Minibinder design against a Filibacter tadaridae Arf-GAP domain-containing protein

Target sequence (possibly a single domain of the protein): MVPISIEAFVNKHCKNNPGENPNQLRKNLKQVVKDKKNGETCHNCGQEIWAIGSAVAYQGCFSCLTGEADSSGDYEISEVCWS

Starting minibinder, 94 residues: SLREYYRKIEEILADRDSEKVERLIRRLKHLEDVFLENGFEKLPDSELRFMVNSYANFIAESLGFSPKEDENIKKFKKVLEEFKKALVERVKSQ

Predicted starting complex, target first:
């Protein structure tokens, strides 16, 4: 996964999607990052959380949220990006 | 009903990298399953609309669409908005 800061992701996403609420996205990201640091896992399978997908859907891992195994081209919040 | 949206997206983006378009469609189909299978009908309407909107937009932007919009990207974005509305209505009607 490619590391990105919360503020960089919020700015990137909201620049590409001008109608979205950056404050709500930022709040969700901060909460999911906190939960991931506290050892919470995917609600569906118990694997490692993907913070970005979880901020806009449910608390899940990359494969449960996307249906894909290869995450090498996808972003993760840098504070919780272990690879 | 949602099948019609996937077909429209494929037609609109026929001039793009076919692997990226197939991946887009696969992720949108998976998005449909995520929102229909995980109790999202219990969310407040505003939160459901936010989540569907943000996740669908994230899927679209993760596939590297240009900042400059040609006519096909404008058509795709319009169909994506219709897809989001249809998905929200489908979730609420469960």
């Amino acid at each position: 996964m490619v590391p990105i800061s919360i503020e960089a992701f919020v700015n990137k996403h909201c620049k590409n999607n001008p109608g979205e609420n950056p404050n709500q996205l930022r709040k969700n990201l901060k909460q999911v990052v906190k939960d991931k640091k506290n050892g919470e896992t995917c609600h569906n399978c118990g694997q490692e959380i993907w913070a970005i997908g979880s901020a806009v859907a449910y608390q899940g891992c990359f494969s449960c949220l996307t249906g894909e195994a290869d995450s090498s081209g996808d972003y993760e919040i840098s504070e919780v990006c272990w690879s | 009903s949602l099948r019609e949206y996937y077909r429209k997206i494929e037609e609109i983006l026929a001039d793009r990298d076919s692997e990226k378009v197939e991946r887009l469609i696969r992720r949108l189909k998976h998005l449909e399953d995520v929102f229909l299978e995980n109790g999202f009908e219990k969310l407040p309407d505003s939160e459901l609309r936010f989540m569907v909107n943000s996740y669908a937009n994230f899927i679209a932007e993760s596939l590297g669409f240009s900042p400059k919009e040609d006519e096909n990207i404008k058509k795709f974005k319009k169909v994506l908005e219709e897809f989001k509305k249809a998905l929200v209505e489908r979730v609420k009607s469960q």

Binder helix 2 lay along target residues Cys64 to Glu68, and the following loop reached the target's Ala57 and Tyr58. Binder helix 3 covered a mixed patch of the target, including nonpolar Phe9, Trp50, Ile52 and Val56 and polar His13, Asn17 and Glu20.

All structures and binding outcomes here were predicted in silico, not measured. Each mutant was built on and compared with the parent sequence, meaning the best design up to that point. Replacements were carried forward only where stated.

1. R27N+V34L+N38F. Binder Arg27 formed salt bridges with target Glu68 and Asp74, while Val34 and Asn38 rested against target Tyr58. The mutant was predicted to behave as a compromised binder, and could not be placed reliably on the target. Lost charge pairing or crowding at Tyr58 could have been responsible.

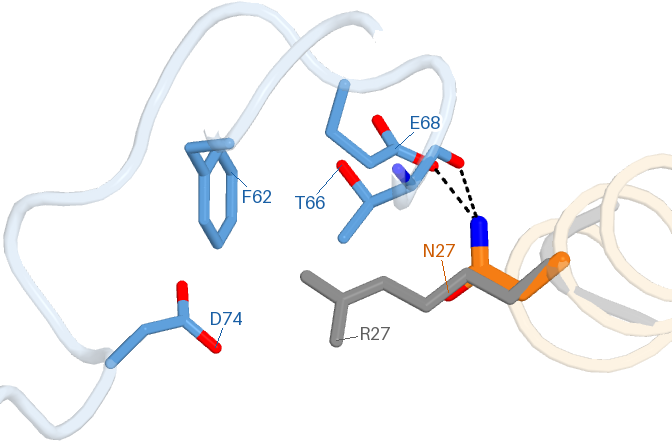
R27N near target Phe62, Thr66, Glu68 and Asp74, with the old side chain gray, the new one orange and target residues blue. The close-ups each come from a single predicted structure, whose polar contacts are dashed; the description keeps to bonds found in a majority of the models.

2. R27A+F50Y+N57F. Besides the Arg27 salt bridges, this changed binder Phe50, which lay against target Gln24 and Leu25, and Asn57, which hydrogen-bonded to target Asn17 and Glu20. Interaction was predicted to be strongly disfavoured, and no dependable pose emerged. Neither alanine nor phenylalanine can form the polar bonds of the side chain it replaced, which probably contributed.

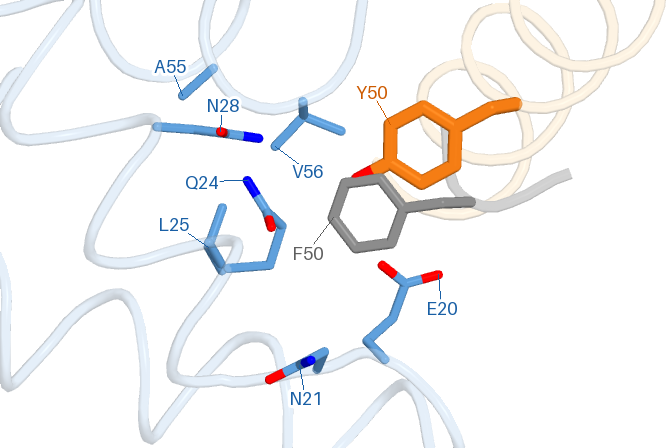
F50Y beside target Gln24, Leu25, Asn28 and Val56.

3. R23Q+N57R. Binder Arg23 paired with target Glu68, and Asn57 bonded to target Asn17 and Glu20. Predicted binding versus the parent sequence was much weaker, with the geometry left uncertain. Glutamine removed a positive charge, and arginine may have been too long for the space that asparagine filled.

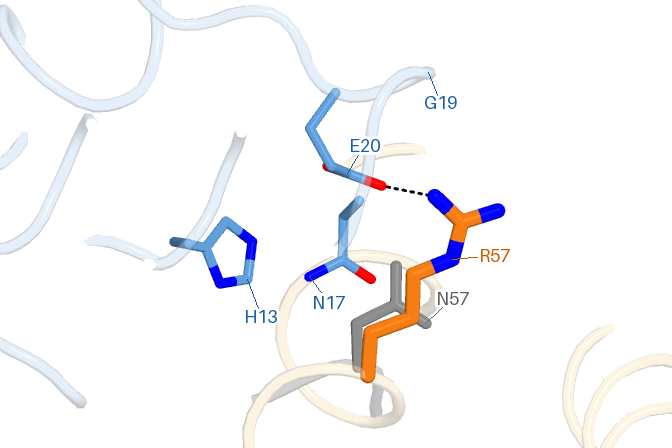
N57R among target His13, Asn17 and Glu20.

4. R27Q+E61R. Binder Arg27 bridged target Glu68 and Asp74, and Glu61 hydrogen-bonded to target His13. The mutant was modelled as a severely compromised binder without a settled binding mode. Along with the loss of the salt bridges, a positive charge at 61 may have been repelled by the target's nearby Lys12.

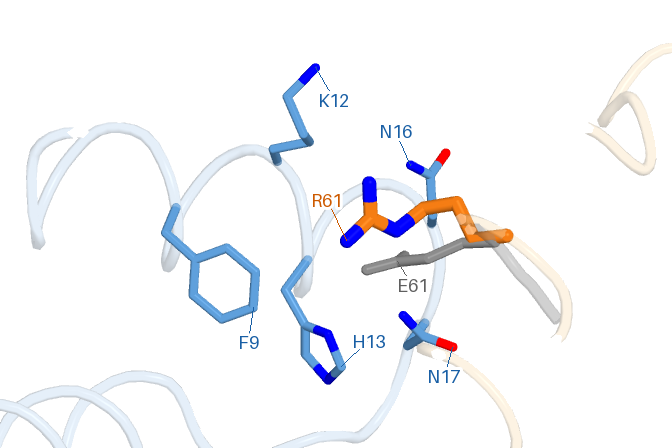
E61R near target Lys12, His13, Asn16 and Asn17.

5. E4K+H30N+L31A. Binder His30 lay along target Cys64 to Gly67, hydrogen-bonding to the backbone at both ends of that stretch. Glu4 and Leu31 made no consistent contact with the target. Interaction was predicted to be disfavoured, and the complex was not modelled with confidence. The contacts could not assign a cause, although shortening Leu31 might have loosened the binder's own fold.

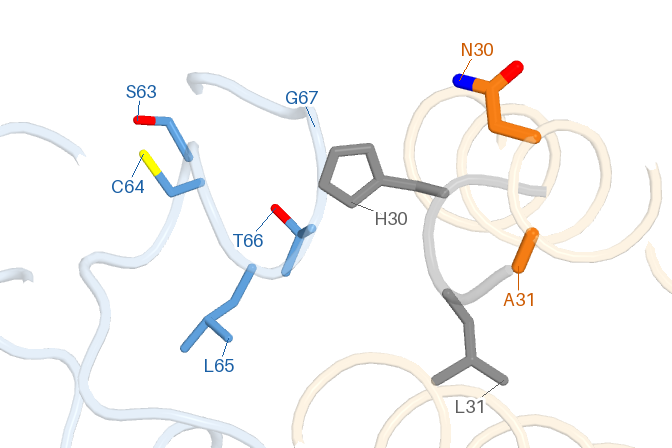
H30N and L31A, overlaid on the parent's pose, beside target Ser63 to Gly67.

6. N53D+E61K. Binder Asn53 hydrogen-bonded to target Glu20, and Glu61 to target His13. Against the parent sequence, computed binding was far weaker, and no trustworthy pose was found. Both replacements plausibly set like charges together, Asp53 with the target's Glu20 and Lys61 with its Lys12.

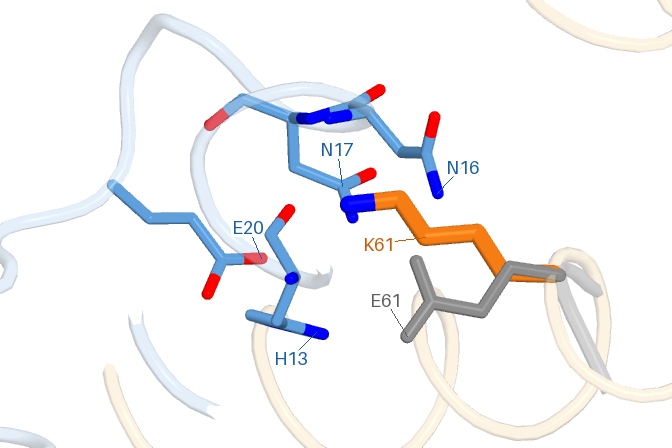
E61K, overlaid on the parent's pose, near target His13, Asn16, Asn17 and Glu20.

7. R23E+S54T. Binder Arg23 formed a salt bridge with target Glu68, while Ser54 bonded to target Glu20 and touched Val56. The prediction was for a badly compromised binder whose position remained unresolved. Glutamate would face an acidic target loop, and threonine's extra methyl group may have fitted poorly.

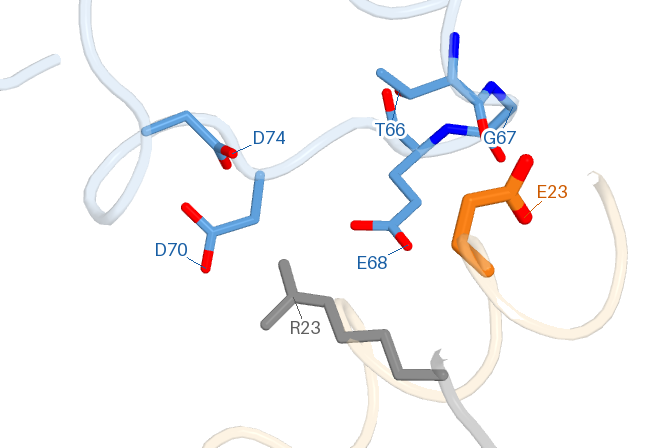
R23E, overlaid on the parent's pose, near target Glu68, Asp70 and Asp74.

8. R23I+F50H. Binder Arg23 paired with target Glu68, and Phe50 sat against target Gln24 and Leu25. Interaction was expected to be heavily disfavoured, and the mutant took up no reliable pose. Isoleucine cannot pair with an acid, and histidine probably offered Leu25 a poorer nonpolar surface.

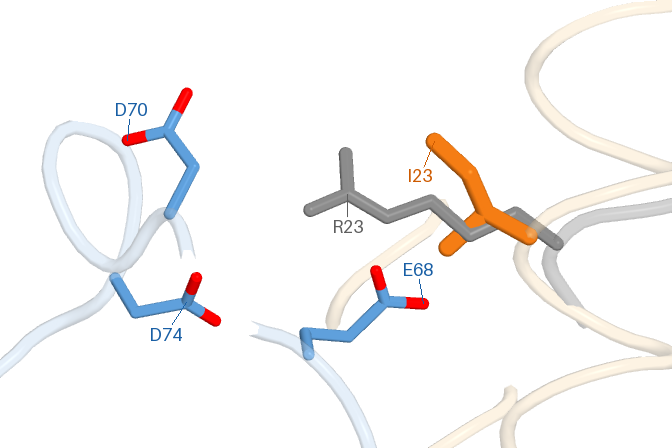
R23I near target Glu68, Asp70 and Asp74.

9. H30N+M51R. Binder His30 bonded to the backbone of target Cys64 and Gly67, and Met51 lay against target Val56 and Ala57. Predicted binding was far stronger than for the parent sequence, and this mutant became the new parent. Asn30 bonded to the backbone of target Cys64 and Leu65 and touched Thr66. Arg51 stayed against Val56 and added a hydrogen bond to the Ala57 backbone. Binder Val34 also reached target Leu65, and Ser54 bonded to target His13. Arginine may have suited this spot because it combines a nonpolar stem with a hydrogen-bonding tip, though neither replacement was tested alone.

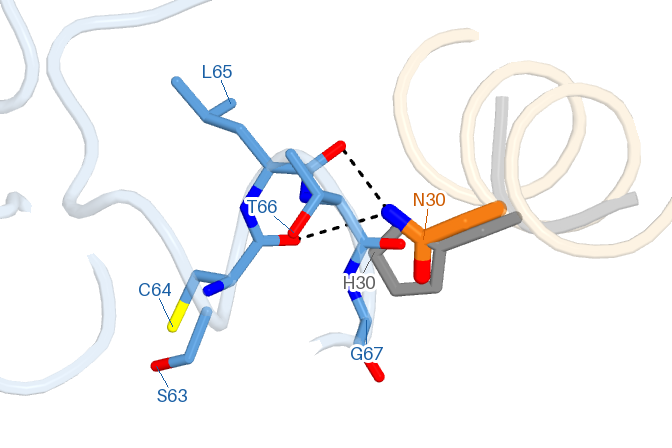
H30N beside target Cys64, Leu65, Thr66 and Gly67.

10. R23K+F58H. In the current parent, binder Arg23 bridged target Glu68 and Asp74, and Phe58 lay against target Phe9, Trp50 and Ile52. The mutant was predicted to be an improved binder and became the parent sequence. Lys23 kept the Glu68 salt bridge only, His58 kept the same nonpolar neighbours, and binder Phe50 gained contact with target Val56. Charge and ring shape were conserved, but the contacts did not clearly explain the gain.

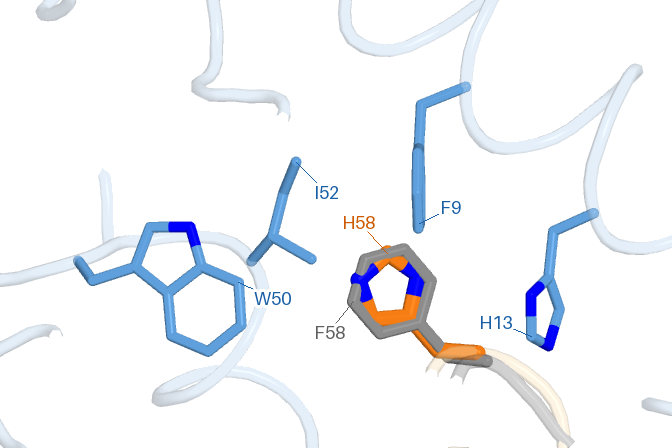
F58H among target Phe9, His13, Trp50 and Ile52.

11. E41Y+F50W+Y55R. Binder Glu41 had no regular target partner, and Phe50 touched target Gln24, Leu25 and Val56. Tyr55 lay against target Trp50, Val56 and Ala57 and bonded to the Leu65 backbone. Interaction was predicted to be essentially unaffected. Tyr41 found no partner either, and the new tryptophan kept the phenylalanine's neighbours. Arg55 preserved the tyrosine's contacts except with Ala57, suggesting that a long side chain could stand in for the ring. Elsewhere, binder Asn30 reached target Gly67 and Arg51 bonded to the Val56 backbone, while His58 lost target Ile52.

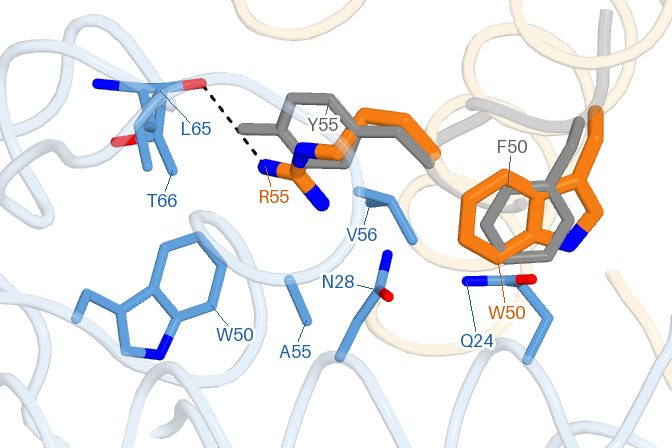
F50W and Y55R with target Gln24, Asn28, Trp50, Val56 and Leu65.

12. F40E+F50L+P67F. Binder Phe40 covered target Ala57 and Tyr58, Phe50 touched target Gln24, Leu25 and Val56, and Pro67 met target Asn16. Modelled binding was much weaker than the parent's, with no convincing placement. Likely costs were a charge against a nonpolar patch at 40 and the smaller surface of leucine at 50.

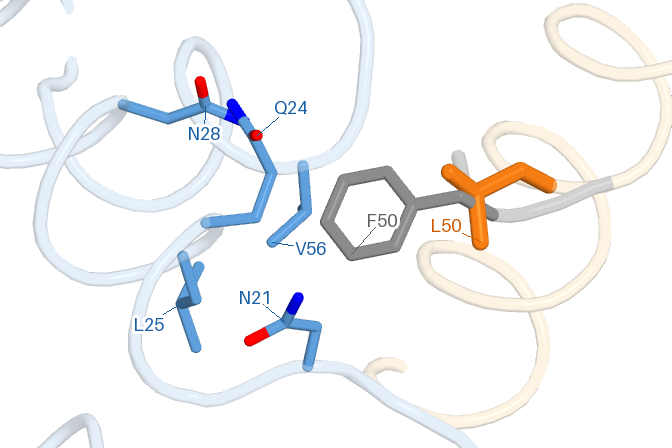
F50L beside target Gln24, Leu25, Asn28 and Val56.

13. F35Y+F40M+Y55F. Binder Phe35 only grazed target Val56 and Ala57, Phe40 covered target Ala57 and Tyr58, and the Tyr55 side chain both touched target Trp50, Val56 and Ala57 and bonded to the Leu65 backbone. The mutant was computed to be about equivalent to the parent sequence. Tyr35 bonded to the Val56 backbone and settled against Ala57, while Met40 kept only Ala57. Phe55 traded the hydrogen bond for added contact with target Gly53 and Leu65. Gains and losses may have cancelled.

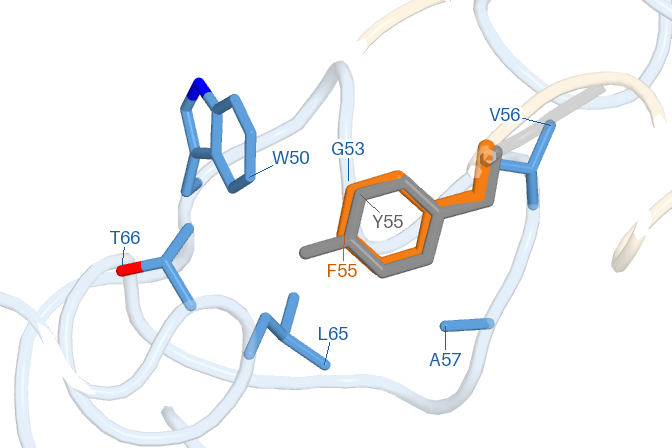
Y55F among target Trp50, Gly53, Val56, Ala57 and Leu65.

14. N30H+F50W+E61D. Binder Asn30 bonded to the backbone of target Cys64 and Leu65, and Phe50 touched target Gln24, Leu25 and Val56. Glu61 formed a salt bridge with target Lys12 and hydrogen bonds with His13, Asn16 and Asn17. Interaction was predicted to be favoured, and the mutant became the parent sequence. The restored His30 again bonded to the Cys64 and Gly67 backbone, and binder Trp50 extended to target Asn28. The shorter Asp61 kept only Asn16 and Asn17. Binder Ser66 gained target Asn16, while Lys23 lost Glu68 and Ser54 lost His13. Broader coverage by the two rings may have helped, but no replacement could be credited individually.

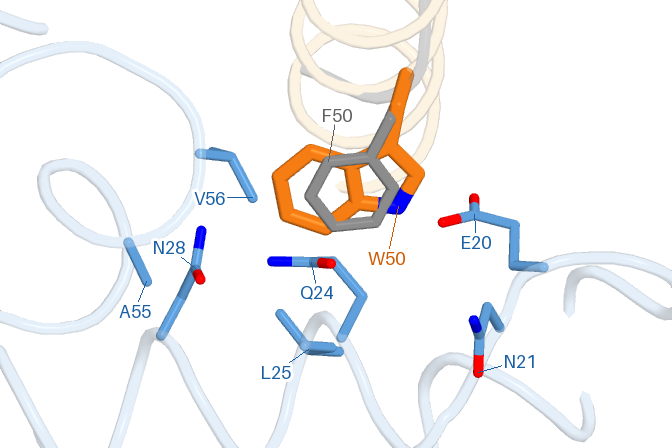
F50W beside target Gln24, Leu25, Asn28 and Val56.

15. R26Q+R27Y. Both binder arginines formed salt bridges with target Glu68, and Arg27 also paired with Asp74 and touched Thr66. Predicted binding was weaker than for the parent sequence. Gln26 made no lasting contact, and Tyr27 lay against Thr66 and Glu68 without charge pairing. Although binder His58 gained contact with target Trp50, removing both charges probably left the acidic loop poorly complemented.

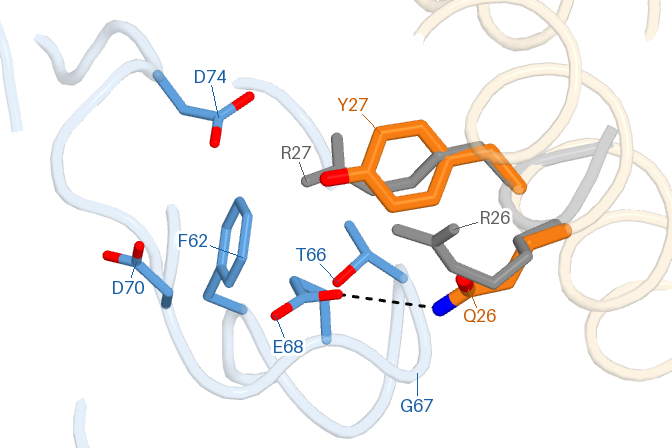
R27Y and R26Q near target Thr66, Glu68, Asp70 and Asp74.

16. R27W+P67L. Binder Arg27 touched target Thr66 and bridged Glu68 and Asp74, while Pro67 no longer had a consistent partner. The mutant was modelled as a binder roughly equivalent to the parent. Trp27 lay against target Trp50 and Thr66, Leu67 stayed clear of the target, and binder Ser66 lost target Asn16. With Arg26 still present, the large ring's contacts may have offset the missing salt bridges.

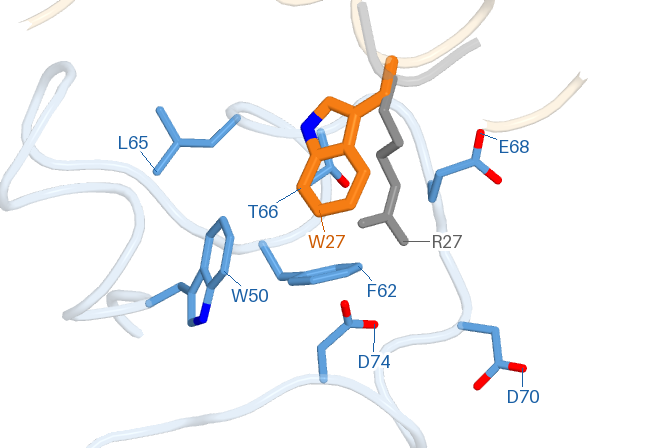
R27W near target Trp50, Thr66, Glu68 and Asp74.

17. R27E+S54G. Binder Arg27 paired with target Glu68 and Asp74, and Ser54 bonded to target Glu20 and touched Val56. Interaction was predicted to be strongly disfavoured. Glu27 put a negative charge beside Glu68, and Gly54 only brushed target His13, Glu20 and Val56. Repulsion, the lost hydroxyl and glycine's poor fit to a helix probably outweighed a new contact between binder Tyr55 and target Leu65.

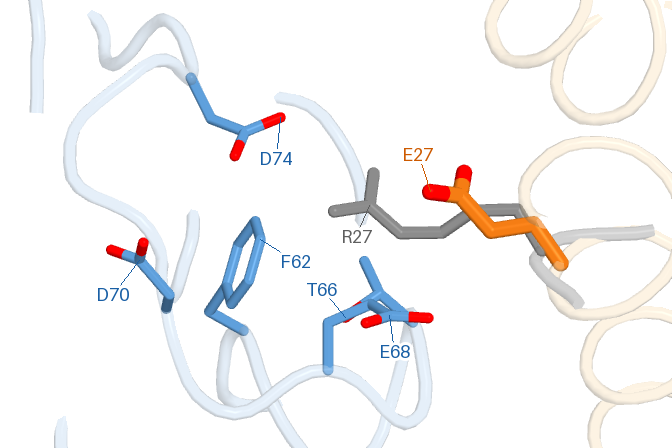
R27E near target Thr66, Glu68, Asp70 and Asp74.

18. W50F+P67G. Binder Trp50 covered target Gln24, Leu25, Asn28 and Val56, while Pro67 had no regular target contact. Predicted binding was about equivalent to that of the parent sequence, which was retained. Phe50 kept only Gln24 and Leu25, Gly67 found no partner, and binder Ser66 lost target Asn16. Tryptophan's extra reach therefore appeared to be dispensable.

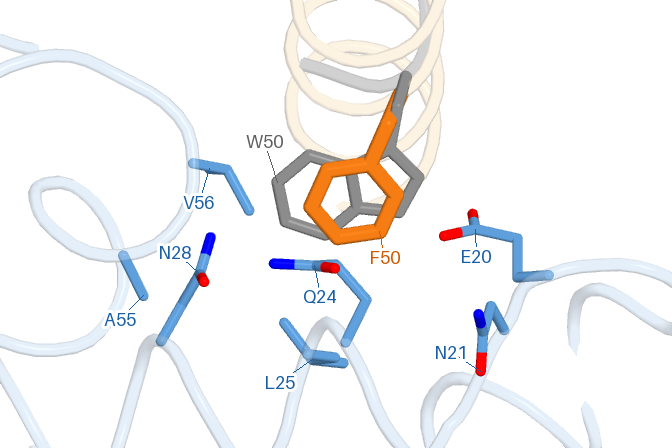
W50F beside target Gln24, Leu25, Asn28 and Val56.

The best design overall was mutant 14, which carried R23K+F50W+M51R+F58H+E61D relative to the start. It had a confidently modelled interface and was predicted to bind far better than the starting minibinder.

Final sequence: SLREYYRKIEEILADRDSEKVEKLIRRLKHLEDVFLENGFEKLPDSELRWRVNSYANHIADSLGFSPKEDENIKKFKKVLEEFKKALVERVKSQ

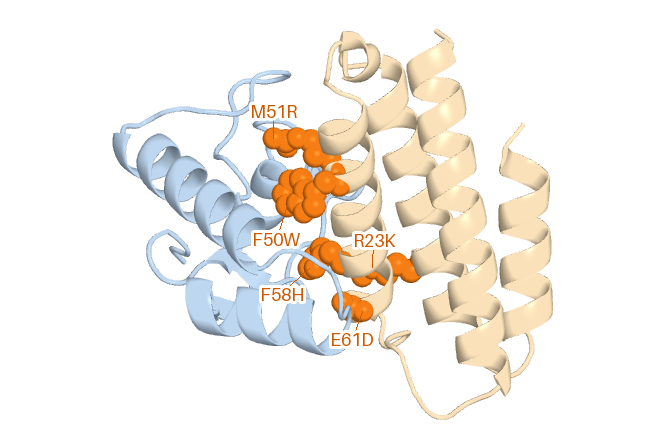
The final complex, with the target pale blue, the binder pale orange and side chains that differ from the start as orange spheres.

Because replacements were always made in combination, the preferences at single positions remained inferences. On binder helix 2, the predictions favoured positive charge facing target Glu68 and Asp74, supplied by Arg26 and Arg27, although tryptophan was tolerated at 27. Position 23 did well only as arginine or lysine, even though its salt bridge was absent from the final model. Position 30 suited histidine or asparagine, bonding to the target backbone around Cys64. Binder Val34, Phe35 and Phe40 provided nonpolar cover for target Ala57 and Tyr58.

On helix 3, the predictions favoured phenylalanine or tryptophan at 50, against target Gln24 and Leu25, and arginine at 51, reaching the backbone of target Val56 and Ala57. Position 55 accepted tyrosine, phenylalanine or arginine, and 58 suited a ring against target Phe9 and Ile52. Small, neutral hydrogen-bonding side chains (Asn53, Ser54 and Asn57) served target Glu20 and Asn17, with an acid at 61 beside target Asn16 and Asn17. The changes to avoid, each seen only in mutants predicted to bind worse, were an acid at 23, 27, 40 or 53, a positive charge at 61, bulk at 57, loss of the serine at 54, and removal of Arg26 and Arg27 together.